The binder, a nanobody, covered a surface of the polyhydroxyalkanoic acid system protein from Betaproteobacteria where helices meet exposed loops and a short stretch of strand. The surface combined leucine, phenylalanine and methionine side chains with charged residues. All structures and binding effects described here came from computation, not from measurement.

Target sequence: MSEIRVCREHGVTLKRARKGAERIAEELGEEFGLDHEWDGNTLRFQRMGVTGHIEVGKKEVEIYVKLGFLLIALRPRIEHEINKFFDENFGPAG

Starting nanobody sequence: QVQLVESGGGLVQAGGSLRLSCAASGSILSKYDTGWYRQAPGKQRELVAAILYHGGTYYADSVKGRFTLSRDNAKNTVYLQMNSLKPEDTAVYYCNVDDGGDYWGQGTQVTVSS

Backbone model:
Amino acid sequence: MSEIRVCREHGVTLKRARKGAERIAEELGEEFGLDHEWDGNTLRFQRMGVTGHIEVGKKEVEIYVKLGFLLIALRPRIEHEINKFFDENFGPAG
Amino acid sequence: QVQLVESGGGLVQAGGSLRLSCAASGSILSKYDTGWYRQAPGKQRELVAAILYHGGTYYADSVKGRFTLSRDNAKNTVYLQMNSLKPEDTAVYYCNVDDGGDYWGQGTQVTVSS
Repeated sequence: MSEIRVCREHGVTLKRARKGAERIAEELGEEFGLDHEWDGNTLRFQRMGVTGHIEVGKKEVEIYVKLGFLLIALRPRIEHEINKFFDENFGPAG
Repeated sequence: QVQLVESGGGLVQAGGSLRLSCAASGSILSKYDTGWYRQAPGKQRELVAAILYHGGTYYADSVKGRFTLSRDNAKNTVYLQMNSLKPEDTAVYYCNVDDGGDYWGQGTQVTVSS
């Protein structure tokens, strides 16, 4: 399983949801060496071994990450960190 | 084509230390993530420790606190310092650079006796 997908209802405005998504991307970038850029309401990130995006909707925020060979071995750690960042910015999954 | 040479393995008594080296051909260690893996007989190859291209490190729970990664970019070499070795650390150790290829060398044998 080279893919991680996490989706949360956010209960805030789109503007606040975008700000939360950017904080998550900054935290991921610090942890895994990622840069990001906005494309409409989608925040995209890519480097060797990691590709993905955060889609910011009116009601939900969803992250998709595809991991390369080395980072697949760290998948449980990476998924835990992603869920932690989402909890911190959007509250725990219900 | 990246070439990686593992070295530093050997026979050591439990509680002892070894330092493994992974020498790369060319200046690639700052561009790609590097991992140390091990494979004991009859077991699957497992990631032991990783150093990401930007310098972040990760360790398997079974070795955390005992093993330390370091990188010398001037020598194009990653080191794995293994302290407080246990018989269950006995395995062939491999390094791999995640550059999109799937190349594995012969590795270096670590044997820890009681």

Residues are numbered sequentially along each chain, not by an antibody scheme, and substitutions always refer to the binder. At the start, the binder's CDR1 loop lay against target R47, M48 and L70, while CDR2 covered target E30 to G33 and reached L74 and R77. CDR3 touched target L70, and the framework rested on target F69, A73 and L74. Each design was made from, and compared with, the best design so far.

## Design 1: Y32→W and D33→G

In CDR1, Y32 lay against target M48, while D33 formed a salt bridge with target R47 and touched L70. Replacing them with tryptophan and glycine was computed to be highly unfavorable. The model could no longer place the binder with confidence. Glycine cannot pair with arginine, and tryptophan may have been too large, but the two effects could not be separated.

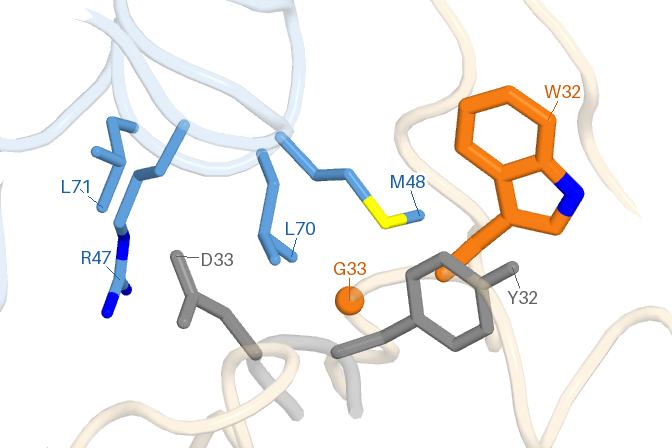
Y32→W and D33→G near target R47, M48, L70 and L71, with old side chains in gray, new ones in orange and target residues in blue. Here and below, any dashes link polar atoms that lie close in one sampled model; the text follows the consensus of the predictions, so the two can differ.

## Design 2: L52→Y

L52 in CDR2, which rested against target F32, became tyrosine. The design was far inferior by the score and had no reliable bound position. Leucine is a good nonpolar partner for a phenyl ring, and the longer, rigid tyrosine with its polar tip probably did not fit the same space.

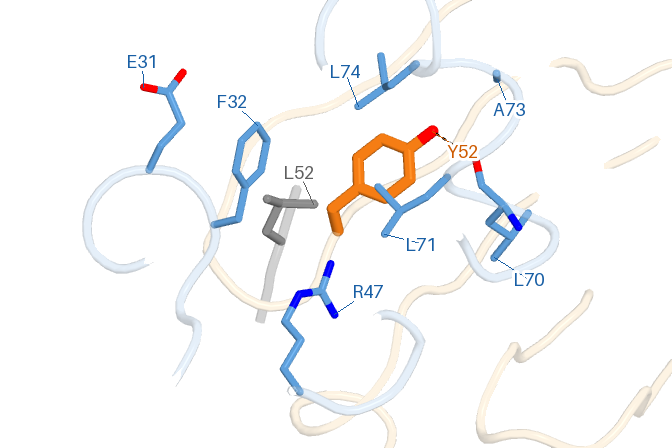
L52→Y beside target F32 and nearby E31, R47, L71 and L74.

## Design 3: Y58→E and D98→Y

Y58 in CDR2 hydrogen-bonded to target E31 and lay against L74 and R77, and D98 in CDR3 touched target L70 and hydrogen-bonded to its backbone. With glutamate at 58 and tyrosine at 98, the modelled interface deteriorated sharply. No dependable complex emerged. Either substitution could have been responsible: one brought negative charge near target E31, and the other replaced a small backbone partner with a ring.

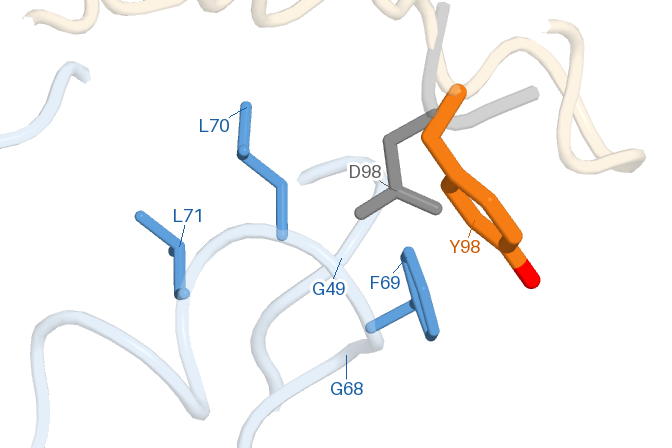
D98→Y beside target G49, G68, F69, L70 and L71.

## Design 4: D98→F

D98, the partner of the target L70 backbone, was changed alone to phenylalanine. By the model, this design was much less likely to bind, and its placement was uncertain. Although target F69 and L70 are hydrophobic, their loop also exposes polar backbone. A phenyl ring cannot hydrogen-bond to it as aspartate did, and may also have crowded the loop.

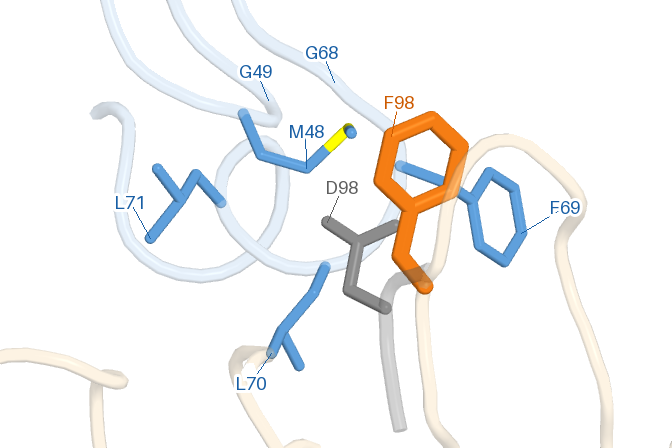
D98→F near target M48, G49 and the stretch from G68 to L71.

## Design 5: Y53→Q

Y53 in CDR2 hydrogen-bonded to the backbone of target G33 and lay against G33 and R47. Substituting glutamine improved the modelled interface, and this became the best design so far. Q53 kept the backbone bond, still touched target R47 and added a hydrogen bond to it. Binder A50 also came into contact with target L70. A flexible amide probably suited these polar partners better than a rigid ring.

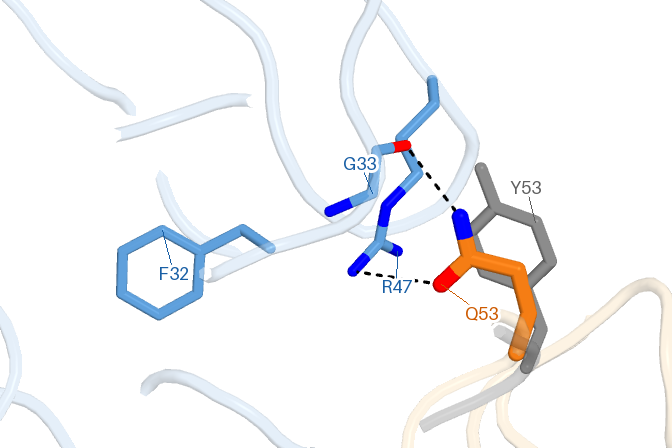
Y53→Q beside target F32, G33 and R47.

## Design 6: K31→L

K31 in CDR1, which had no consistent contact with the target, was replaced by leucine. The result was inferior by the score. L31 did not engage the target either. Binder D98 gained contact with target G68, but Y37 left target F69, A50 left target L70, and Q53 lost its bond to the target G33 backbone. The effect appeared indirect, and its cause was unclear.

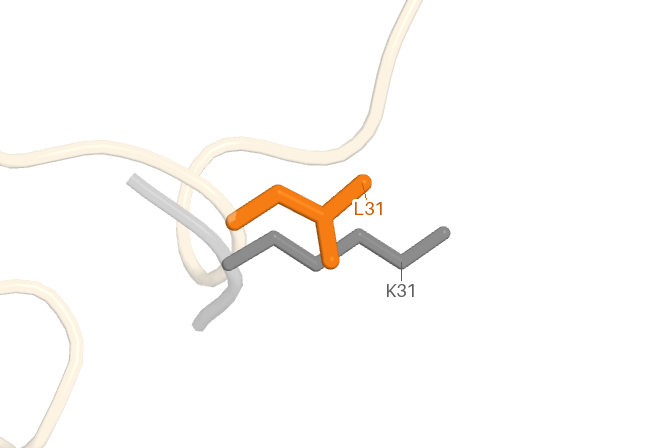
K31→L, with no target residue close enough to be drawn.

## Design 7: D98→G

Glycine replaced D98, removing the side chain that touched target L70 and bonded to its backbone. This was computed to be unfavorable. G98 only grazed target F69 and L70, while binder A50 lost contact with target L70 and Y58 lost its bond to target E31. Since both removing and enlarging the side chain scored poorly, aspartate probably contributed through its polarity as well as its size.

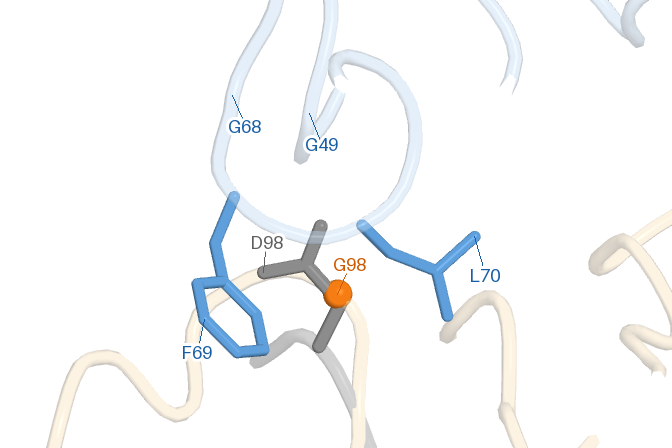
D98→G beside target G49, G68, F69 and L70.

## Design 8: G100→V

G100 in CDR3, which only brushed target M48, became valine. The model judged the design less likely to bind. V100 found no lasting partner, although binder D98 gained contact with target G68. A branched side chain may have restricted a loop shape that glycine allowed, without reaching the methionine in return.

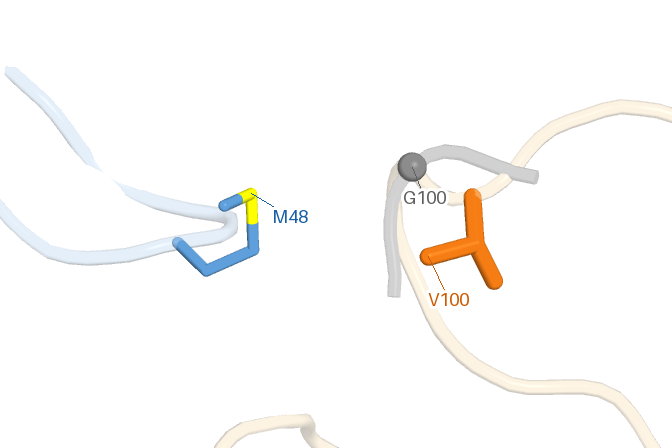
G100→V near target M48.

## Design 9: Y58→V and N96→Y

Y58 bonded to target E31 and lay against L74 and R77, whereas N96 in CDR3 had marginal contact with target F69. When they became valine and tyrosine, the modelled interface deteriorated. V58 retained only target L74, while Y96 settled against target F69 and L70. Valine's shorter reach may have cost more than the new ring supplied, though neither substitution was tested alone.

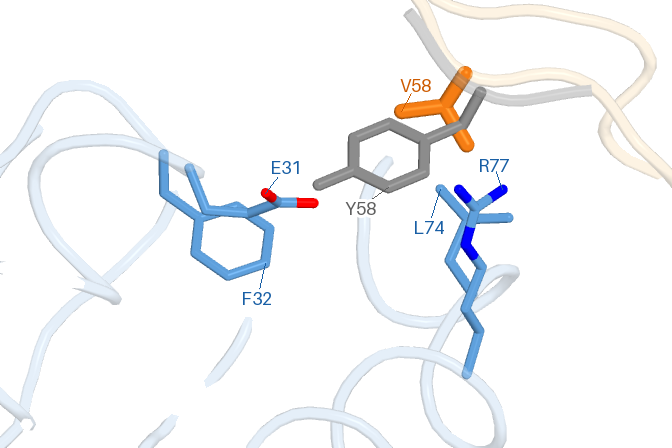
Y58→V beside target E31, F32, L74 and R77.

## Design 10: D98→I and D99→T

Isoleucine replaced D98, which bonded to the target L70 backbone, and threonine replaced D99, which grazed target M48. The pair proved far inferior by the score, with no trustworthy arrangement of the complex. This was consistent with the other losses of aspartate at 98, although threonine or the removal of two neighboring charges could also have contributed.

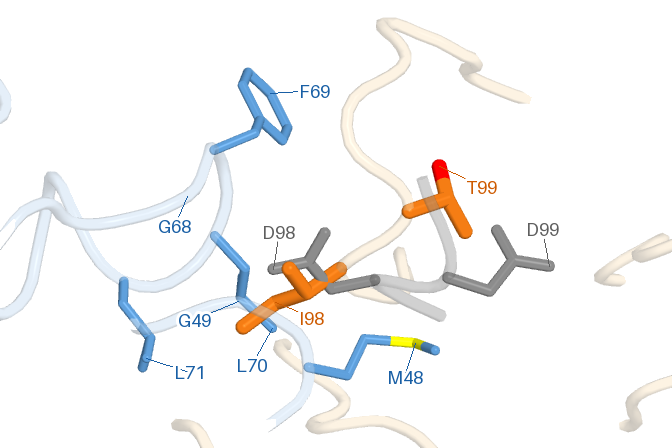
D98→I and D99→T near target M48, G49, G68, F69 and L70.

## Design 11: D33→I and T34→I

In CDR1, D33 paired with target R47 and touched L70, which T34 also brushed. Changing both to isoleucine was computed to be strongly unfavorable, and the binder's position became uncertain. As in design 1, the acidic partner of target R47 was gone. That suggested the salt bridge mattered, but both designs carried a second substitution.

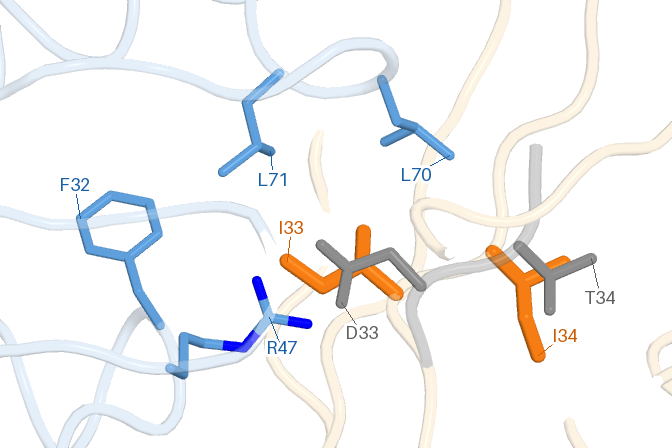
D33→I and T34→I near target F32, R47, L70 and L71.

## Design 12: Y58→F and D102→N

Y58, bonded to target E31 and resting on L74 and R77, became phenylalanine. D102 in CDR3, which had no regular target contact, became asparagine. The design was superior by the score, and both substitutions were carried forward. F58 lay against target E31, F32, L74 and R77, while N102 remained out of contact. The tyrosine hydroxyl thus appeared dispensable when the ring stayed, although the gain could also have come from removing the charge at 102.

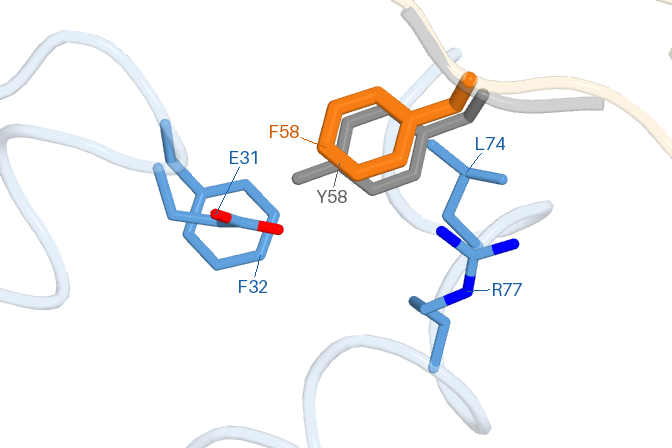
Y58→F beside target E31, F32, L74 and R77.

## Design 13: A50→Y

A50 in CDR2, which touched target L70, was enlarged to tyrosine. The modelled interface deteriorated severely, leaving no credible bound orientation. If a methyl group already reached the leucine, there was probably little room for an aromatic ring.

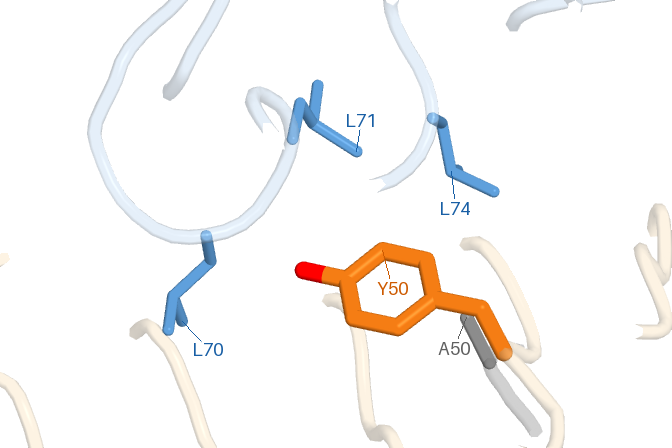
A50→Y beside target L70, L71 and L74.

## Design 14: K31→N and G56→R

Neither K31 in CDR1 nor G56 in CDR2 had a persistent target contact. With asparagine at 31 and arginine at 56, the binder was more likely to bind, by the model, and became the best design so far. R56 lay against target E31 and formed salt bridges with E31 and E81, while N31 stayed out of contact. Binder H54 gained a bond to the target E31 backbone, and F58 lost contact with target E31 and F32. The long, positive side chain between two glutamates was the likeliest explanation, though it was not tested alone.

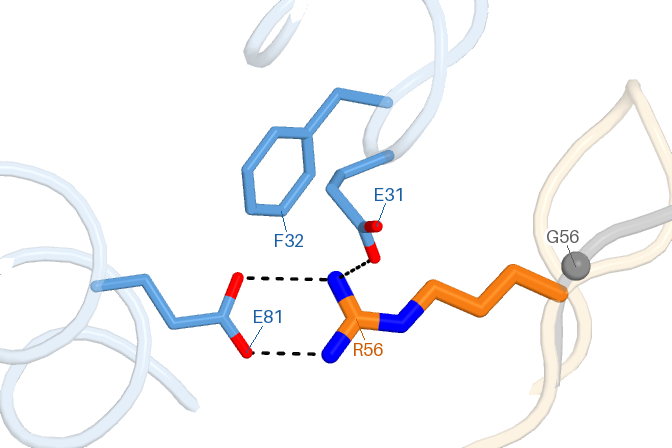
G56→R beside target E31, F32 and E81.

## Design 15: L52→V and D99→R

L52, resting on target F32, was shortened to valine, and D99, at the edge of target M48, became arginine. The combination was computed to be very unfavorable. V52 only skimmed target E31, F32, R47 and L71, and R99 remained marginal to M48. Added contacts of binder D33, H54 and F58 with target L71, E31 and R77, respectively, did not compensate. Together with design 2, this suggested a close size requirement at 52, although the charge reversal at 99 may have contributed.

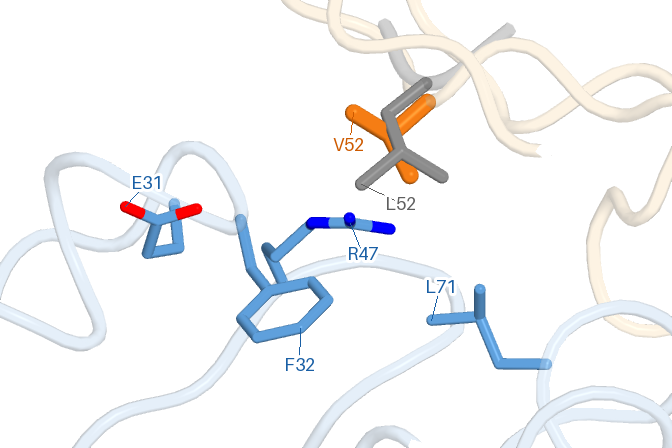
L52→V near target E31, F32, R47 and L71.

## Design 16: N96→M and G101→N

In CDR3, methionine replaced N96, which by then rested on target F69, and asparagine replaced G101, which had no stable target contact. The score was essentially unchanged, and neither substitution was kept. M96 touched both target F69 and L70, binder Y37 regained target F69, and N101 found no partner. The extra nonpolar contact brought no net predicted benefit.

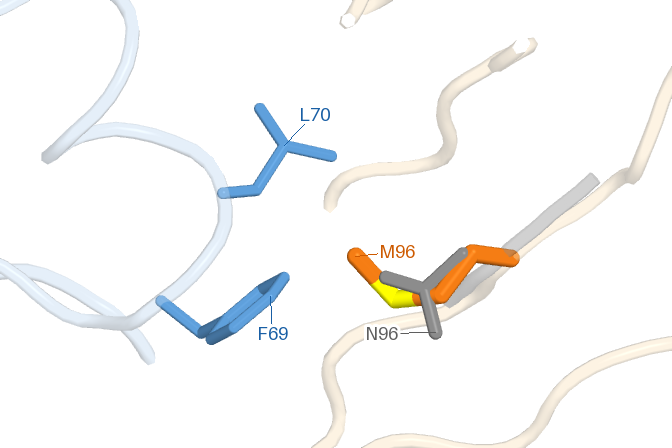
N96→M beside target F69 and L70.

## Design 17: D99→A

D99, in slight contact with target M48, was trimmed to alanine. The substitution was computed to be roughly neutral and was not retained. A99 brushed the same methionine. The aspartate therefore seemed to contribute little, pointing toward positions 98 and 52 in designs 10 and 15, without showing that threonine or arginine would be tolerated at 99.

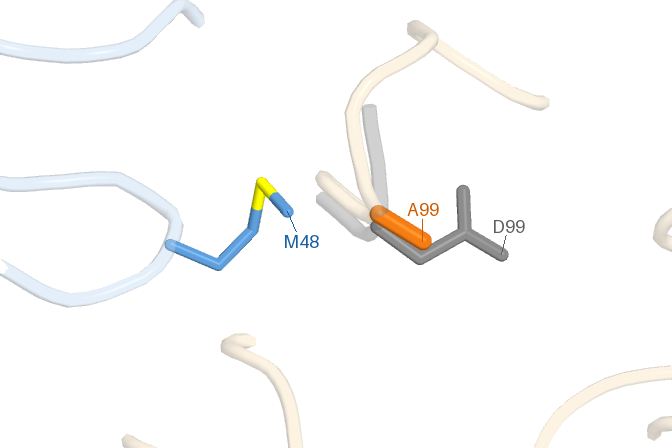
D99→A near target M48.

## Design 18: G101→N

G101, which did not regularly touch the target, was changed to asparagine on its own. This design was inferior by the score. N101 made no lasting contact, so the contacts offered no explanation, though CDR3 may have needed glycine's flexibility. The comparison suggested that M96 had offset this cost in design 16.

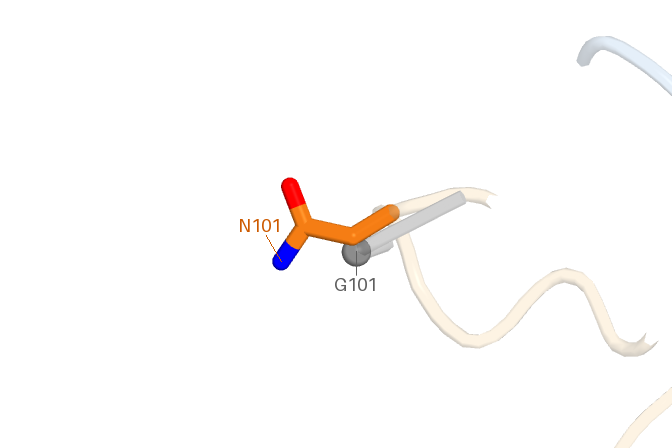
G101→N, with no target residue near enough to be shown.

## The final design and the target's preferences

Design 14 was the best overall. It carried K31→N, Y53→Q, G56→R, Y58→F and D102→N, was far superior to the starting nanobody by the score, and had a confidently predicted interface.

Final sequence: QVQLVESGGGLVQAGGSLRLSCAASGSILSNYDTGWYRQAPGKQRELVAAILQHGRTFYADSVKGRFTLSRDNAKNTVYLQMNSLKPEDTAVYYCNVDDGGNYWGQGTQVTVSS

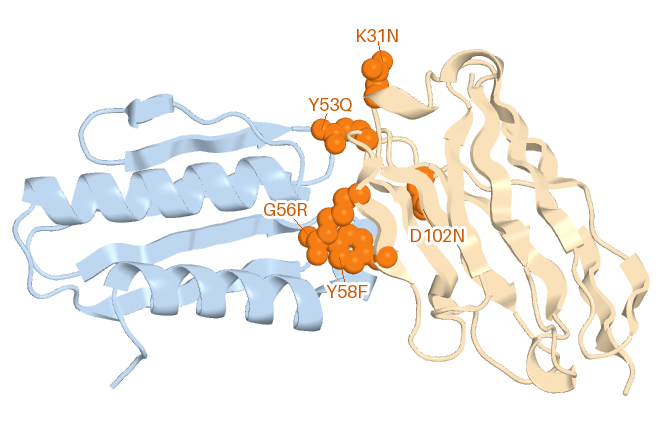
The whole final complex, with the target in pale blue, the binder in pale orange and side chains that differ from the start as orange spheres.

In this model, CDR2 carried much of the interface. Binder Q53 bonded to the target G33 backbone, H54 to the target E30 and E31 backbone, and R56 paired with target E31 and E81. Target R77 met the backbone of binder Y59 and the charge of D61. Binder L47 and F58 covered target L74, Y32 rested on target M48, and N96 and D98 touched target F69 and L70, respectively.

The predictions favored matching the target's charged and polar groups: aspartate at binder position 33 and glutamine at 53 by target R47, arginine at 56 by the glutamates, and aspartate at 98 by the target L70 loop. For the nonpolar surface they favored a close fit, with alanine at 50, leucine at 52 and an aromatic ring at 58. The support for 33, 56 and 58 came only from paired substitutions. The predictions argued against large rings at 50, 52 or 98, against trading the aspartates at 33 and 98 for glycine or hydrophobic residues, and against replacing the glycines at 100 and 101.